# Designing a nanobody against a Pollutimonas antitoxin

The target is an antitoxin Xre/MbcA/ParS-like toxin-binding domain-containing protein from Pollutimonas.

Target sequence: MDPIERILVVQHGIEAENFTNVAQSMRLSKERVAAILGMGASTLDRKIQTKKLLTTDQSERLVATAKLIGQVQTMVEESGDPKGFDAAQWFATWLDKPLSALGGHKPAEIMNTAEGRELVSKLLSTAQSGAYV

Starting nanobody, numbered sequentially along the chain: QVQLQESGGGLVQAGDSLRLSCTTSGSTRILQEMGWFRQAPGEEREFGASILTVGLSIYADSVKGRFTISRDNAKNTVYLQMNSLKAEDTAVYYCAARNDPFGSILSADVYWGQGTQVTVSS

Co-folded model of the target and the binder:
Amino acid sequence: MDPIERILVVQHGIEAENFTNVAQSMRLSKERVAAILGMGASTLDRKIQTKKLLTTDQSERLVATAKLIGQVQTMVEESGDPKGFDAAQWFATWLDKPLSALGGHKPAEIMNTAEGRELVSKLLSTAQSGAYV
Amino acid sequence: QVQLQESGGGLVQAGDSLRLSCTTSGSTRILQEMGWFRQAPGEEREFGASILTVGLSIYADSVKGRFTISRDNAKNTVYLQMNSLKAEDTAVYYCAARNDPFGSILSADVYWGQGTQVTVSS
């Protein structure tokens, strides 16, 4: 197993301040990101203020979000024009767009489950293909 | 070709601090994940810390609270601040990076630096 791949499999809780960094990158409030990921906002704020760890479940949700943002960045770099592109902000905006593939539902509505995040990854790949067809 | 260059290693006393830096050349892309591994003589290379472009950081238990990873996305540079160093931190420290943390892209190779020696005397 590739050692770097092992570090992306969350084995322990990560520091709660990582949540703040991700939300800031997405240009979204902590409350909005918490709602998207199905996390309690007041409990999360307490963990951030006291510099505690997220639970393993909370950590997996946040790491998966960071990975999806990385997938968006890769998509733009493959298209050859990444200059000035903000992958986190684009992803945040895209999460709020109704998709016909979701029967008119938004990707944000399925981000609270691992299966939903896997589907979001597939939808991003399809969006890339459709953008060039 | 992507090349990683470490700096900041050396010989220090237990309790001292060191800051490692790793600078990327040969790439115009932001490297999605950057990190540090270490290898003591006769041991396997072990994970120390990693950081994603959005600032999400992950630490091995052996270094939590003592080491801090950070990055400068504009420079594709990663730093490791090592505090309260112990003799068991003696190792060659390797910078590592990859373009795609999801592993879904064929060009998602792991790039390694040559390593920098950190020696902590008691």

Every structure and every effect on binding here is a computer prediction, not a measurement.

## CDR3 and its neighbours

Does p.Arg98Lys, in the binder's CDR3, improve, impair or maintain binding? It likely improves it, and this design becomes the template. Both side chains are positive and neither holds a lasting contact with the target, so the contacts leave the gain unexplained.

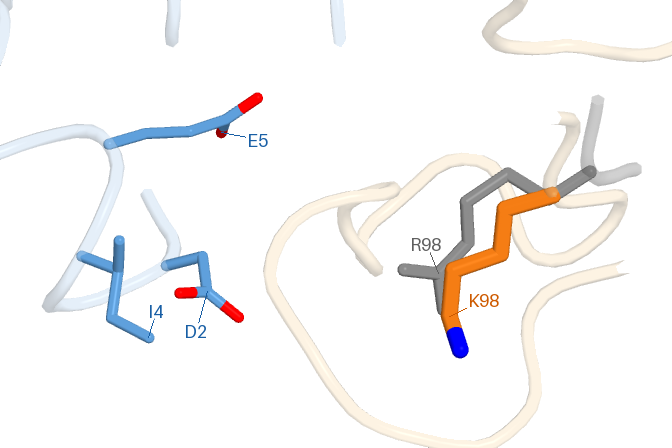
The p.Arg98Lys substitution, with the old side chain gray, the new one orange, and target Asp2, Ile4 and Glu5 blue. Only one of the repeated predictions is pictured each time, with dashes for its possible hydrogen bonds; the text goes by what most predictions agree on, which may be fewer bonds.

Are p.Asn99Arg and p.Gly103Gln, both in CDR3, bad news for binding? No, they are predicted to be very good news, and both join the template. Asn99 only grazes target Thr74, and neither new side chain finds a firm partner. Instead the binder repositions: its Gln32 hydrogen-bonds to target Thr74 and the Gly70 backbone, and its Phe47 meets target Met1. The new fit may explain the gain, but neither substitution can claim it alone.

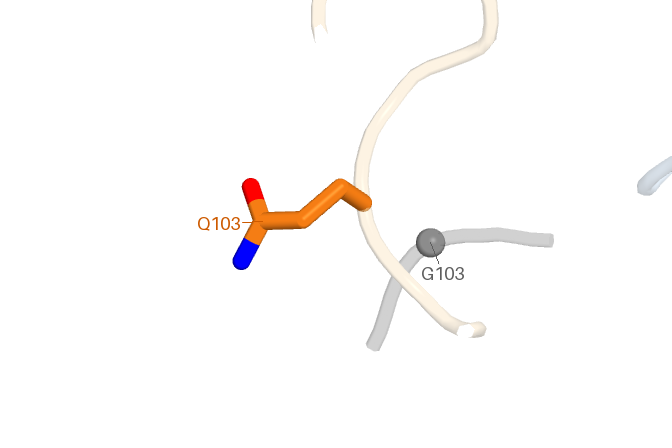
The p.Gly103Gln substitution, with no target residue near enough to draw.

Do p.Ser50Tyr in CDR2 and p.Lys98Arg make a better or a worse binder? A far worse one, the prediction says. Tyr50 reaches target Ile4 and Leu8, where serine only brushed Met1. The template's Lys98 now hydrogen-bonds to the target's Met1 backbone; arginine trades that for a salt bridge to Asp2 and contact with Ile4, but nears the like-charged Lys67. The binder moves, so the new contacts may come at the expense of the overall fit.

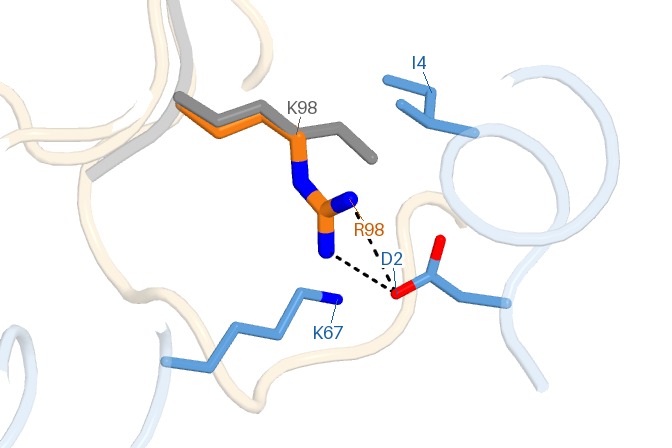
The p.Lys98Arg substitution beside target Asp2, Ile4 and Lys67, with the old binder laid onto the new pose.

What happens to binding when p.Lys98Arg comes with p.Thr53Ser in CDR2? It is likely much impaired. Ser53 skims target Ser25, while Arg98 again gives up the Met1 hydrogen bond and leans on target Ile4. Binder Val54 and Phe102 let go of target Ser25 and Arg6, respectively. Together with the first round, this points to lysine as the better fit at 98.

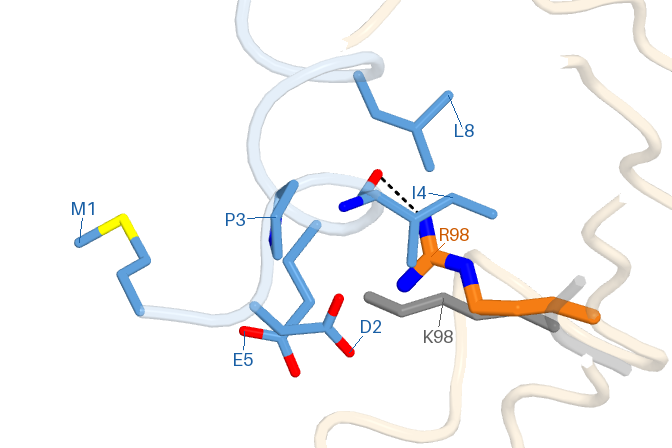
The p.Lys98Arg substitution among target Met1, Asp2, Pro3, Ile4, Glu5 and Leu8.

## Along the target's helices

Is pairing p.Val54Thr in CDR2 with p.Arg99His bad news? Yes, very bad news in the model. Val54 rests against target Ser25 and Ile69, with a backbone hydrogen bond to Ser25. Threonine, similar in shape but polar, keeps Ile69 and swaps Ser25 for Ala66 as the binder shifts. His99 just reaches target Thr74. Either substitution could be responsible.

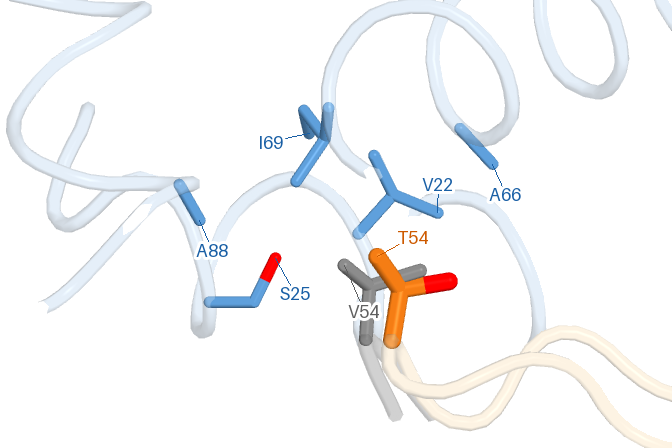
The p.Val54Thr substitution near target Val22, Ser25, Ala66, Ile69 and Ala88.

Would p.Gln32Arg in CDR1, together with p.Val54Leu, give a better or a worse binder? A much worse one is predicted. The template's Gln32 lies against target Gly70 and Gln73 and hydrogen-bonds to Gly70 and Thr74, while Val54 sits at Ser25 and Ile69. Larger side chains may crowd these spots, but the model cannot place this binder reliably, so their contacts are unknown.

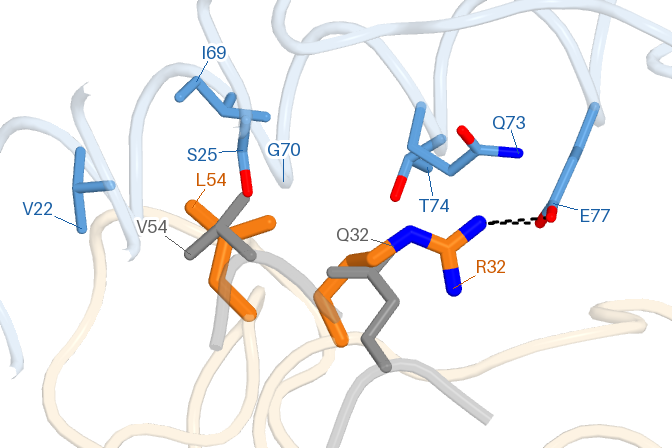
The p.Val54Leu and p.Gln32Arg substitutions, with target Val22, Ser25, Ile69, Gly70, Gln73, Thr74 and Glu77.

Does p.Phe102Ser, alone in CDR3, help binding, hurt it or leave it alone? It likely hurts a great deal. The phenylalanine ring lies against target Arg6, Ala66 and Lys67, plausibly using the greasy stems of the two charged residues. Little serine holds on to none of them. The binder slides, and its Asp100 loses a hydrogen bond to target Thr74.

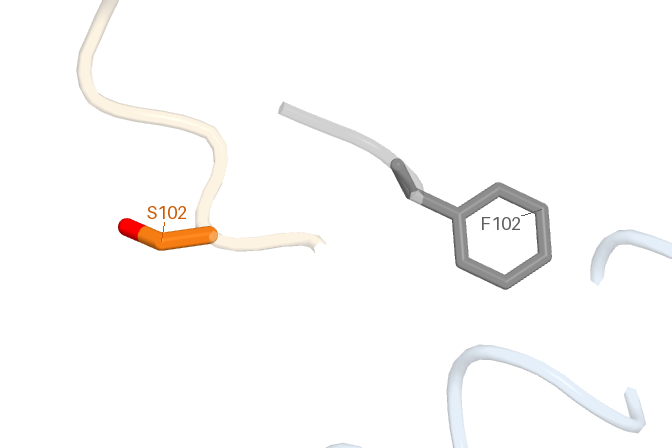
The p.Phe102Ser substitution, with the old binder laid onto the new pose and no target residue close enough to show.

Are p.Tyr59Phe in CDR2 and p.Phe102Tyr bad news for the binder? Yes, a large loss is predicted. Position 59 touches the target only lightly with either ring. Tyr102 abandons phenylalanine's patch to hydrogen-bond with target Gln71, and binder Gln32 loses both its hydrogen bonds as the complex rearranges. The extra hydroxyl may draw the ring toward a polar partner, though this pair cannot isolate its effect.

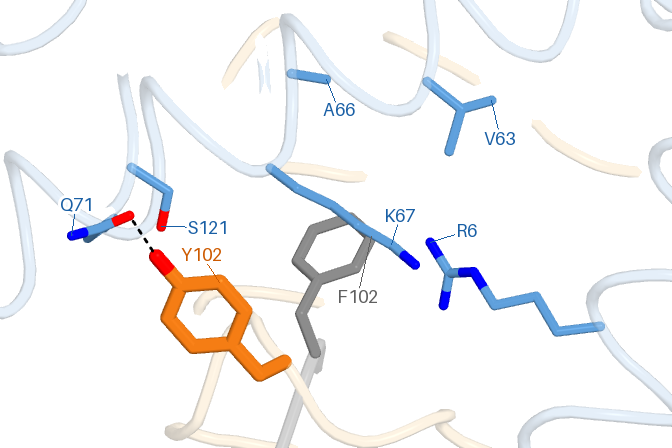
The p.Phe102Tyr substitution, with target Arg6, Val63, Ala66, Lys67, Gln71 and Ser121.

## CDR2 and the target's N-terminal region

Do p.Arg29Phe in CDR1 and p.Ile58Met in CDR2 turn this into a better or a worse binder? A better one by prediction, and both enter the template. Met58 keeps isoleucine's contacts with target Met1, Val9 and Ile14 and adds Arg6, as a longer, flexible hydrophobic chain might. Phe29 hardly meets target Glu77, where Arg29 rested, and binder Arg99 now forms a salt bridge with that glutamate. Either change could be behind the gain.

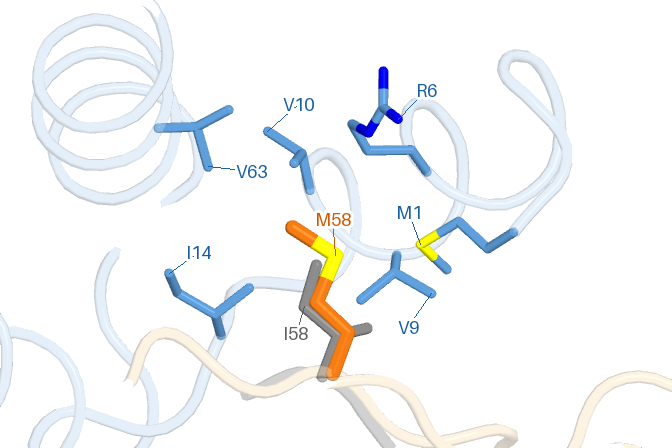
The p.Ile58Met substitution amid target Met1, Arg6, Val9, Val10, Ile14 and Val63.

Does p.Ser57Ala in CDR2 improve, impair or maintain binding? It likely maintains it, and the template keeps serine. Ser57 hydrogen-bonds to target Asn18 through both side chain and backbone. Alanine retains the backbone bond, which suggests the hydroxyl adds little.

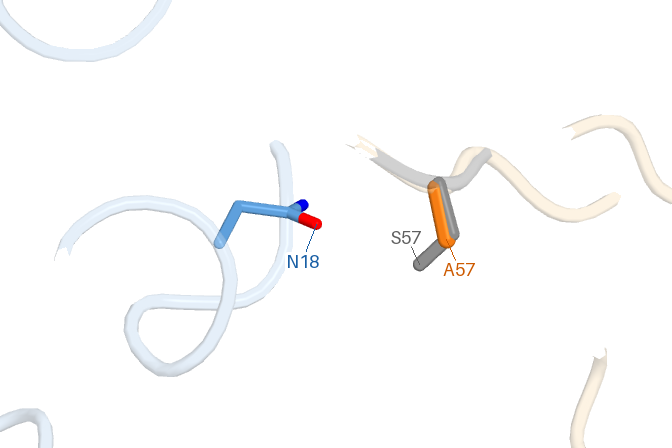
The p.Ser57Ala substitution next to target Asn18.

Is it bad news to combine p.Phe29Arg with p.Gly55Tyr in CDR2? Yes, predicted binding falls. Tyr55 keeps glycine's backbone hydrogen bond to target Asn21 and adds side-chain contact there. Arg29 forms a salt bridge with target Glu77, but Arg99 loses its own, hinting that the two arginines compete. Binder Met58 also parts from target Ile14.

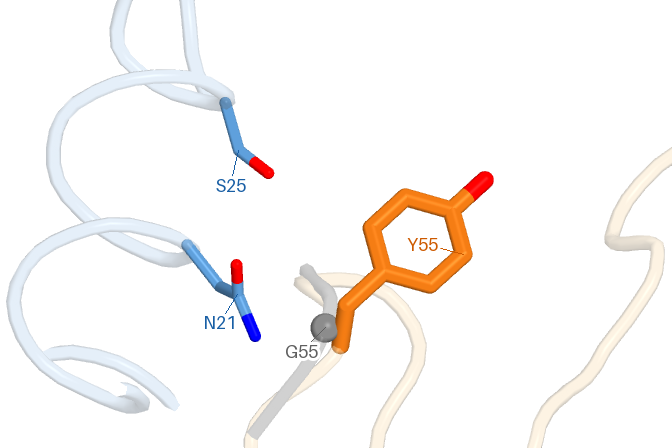
The p.Gly55Tyr substitution beside target Asn21 and Ser25.

Is the binder better or worse with p.Met58Ile and, in CDR3, p.Leu106Ser? Worse, according to the model. Position 106 has no lasting contact either way. Ile58 merely brushes target Ile7 and Ile14, giving up methionine's broad patch, and in the altered pose binder Glu33 and Phe47 lose target Met1. This fits a preference for methionine, although Ser106 could affect the loop indirectly.

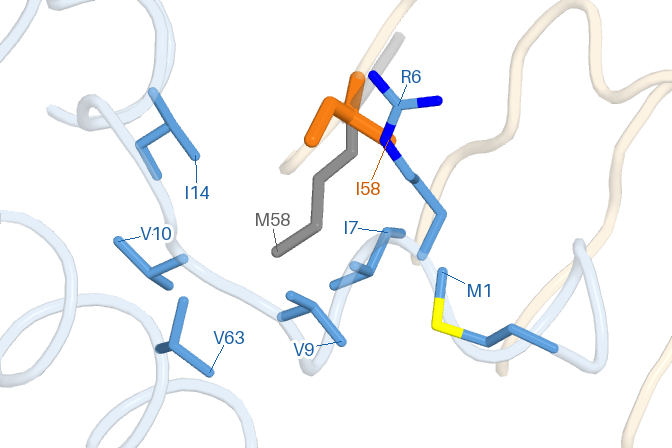
The p.Met58Ile substitution, with target Met1, Arg6, Ile7, Val9, Val10, Ile14 and Val63.

How does binding respond to p.Leu52Ile and p.Met58Phe, both in CDR2? It is likely impaired. Position 52 stays marginal, grazing target Arg6 instead of Ala66. Phe58 keeps all of methionine's partners and adds target Val63, yet binder Glu33 and Pro101 lose their hydrogen bonds to target Met1 and Arg6, respectively. The rigid ring may fill the patch at its neighbours' expense.

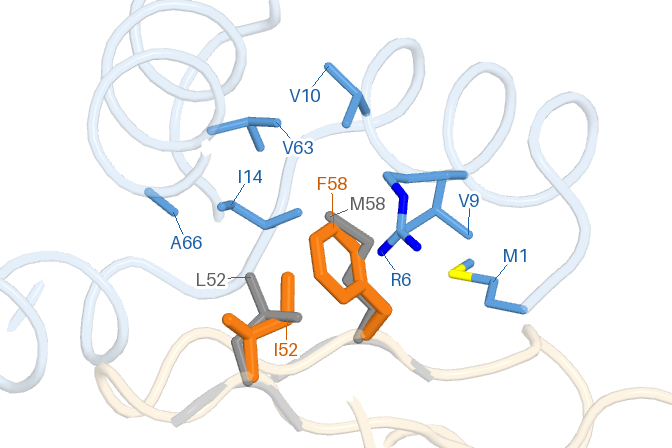
The p.Met58Phe and p.Leu52Ile substitutions, with target Met1, Arg6, Val9, Val10, Ile14, Val63 and Ala66.

## Around target Thr74 and Glu77

Is p.Arg99His on its own bad news? Yes, the predicted loss is large. Histidine, shorter and mostly uncharged, settles against target Thr74 instead of forming a salt bridge with Glu77. The binder shifts and its Gln32 leaves target Gly70. Arginine may also steady the pose indirectly, since it arrived with a large gain before it had any salt bridge.

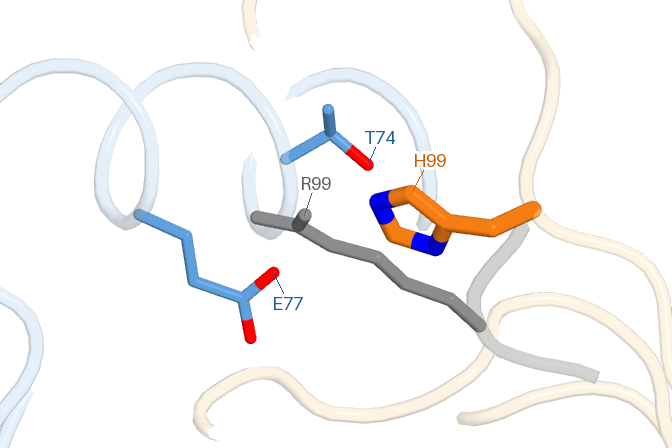
The p.Arg99His substitution near target Thr74 and Glu77.

Do p.Gln32Thr and, in CDR3, p.Pro101Glu leave a better or a worse binder? A far worse one is expected. Thr32 touches target Gln73 but seems too short for glutamine's hydrogen bonds to Gly70 and Thr74. Glu101 only skims target Lys67 and lacks proline's backbone hydrogen bond to Arg6. The binder moves again, perhaps partly because CDR3 loses proline's stiffness.

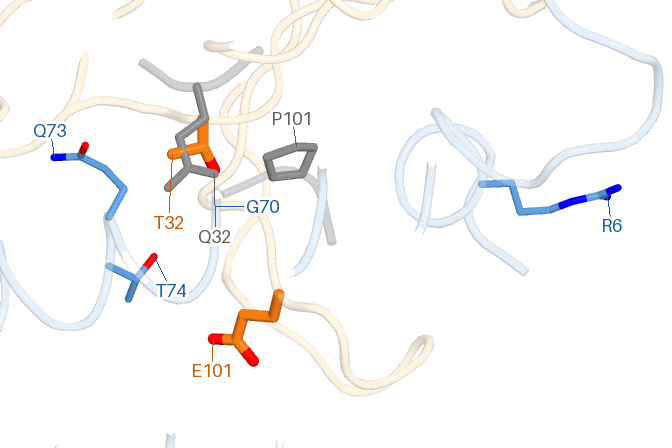
The p.Gln32Thr and p.Pro101Glu substitutions, with target Arg6, Gly70, Gln73 and Thr74.

## What this target wants

The best design is the template from round nine, carrying p.Arg29Phe, p.Ile58Met, p.Arg98Lys, p.Asn99Arg and p.Gly103Gln. It is predicted to bind far better than the starting nanobody, with a confidently modelled interface.

Final sequence: QVQLQESGGGLVQAGDSLRLSCTTSGSTFILQEMGWFRQAPGEEREFGASILTVGLSMYADSVKGRFTISRDNAKNTVYLQMNSLKAEDTAVYYCAAKRDPFQSILSADVYWGQGTQVTVSS

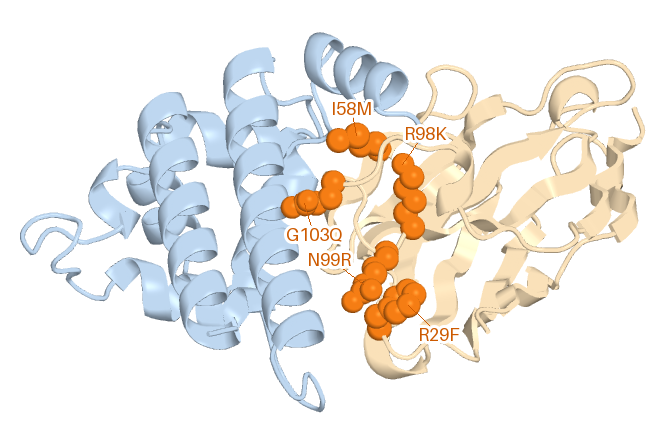
The final complex, with the target pale blue, the binder pale orange and side chains that differ from the start as orange spheres.

The predictions favor a hydrophobic centre on the binder: Phe102 against target Arg6, Val63 and Lys67, flexible Met58 across Met1, Arg6, Val9 and Ile14, and compact Val54 at Ser25 and Ile69. Binder Leu56 and Phe47 extend that surface, though neither is varied here.

Around it, they favor polar binder side chains with reach: Gln32 for target Gly70 and Thr74, and Arg99 for Glu77. Lysine is preferred to arginine at binder position 98. Binder residues 54, 55, 57 and 101 hydrogen-bond through their backbones, and 57 tolerates alanine.

The clearest things to avoid, each tested alone, are serine at binder position 102 and histidine at 99. Replacing Gln32, Val54, Met58 or Pro101, or restoring Arg29, also fares poorly, though only in pairs. Above all, the predictions favor preserving the whole fit, since several variants gain new contacts and still lose ground.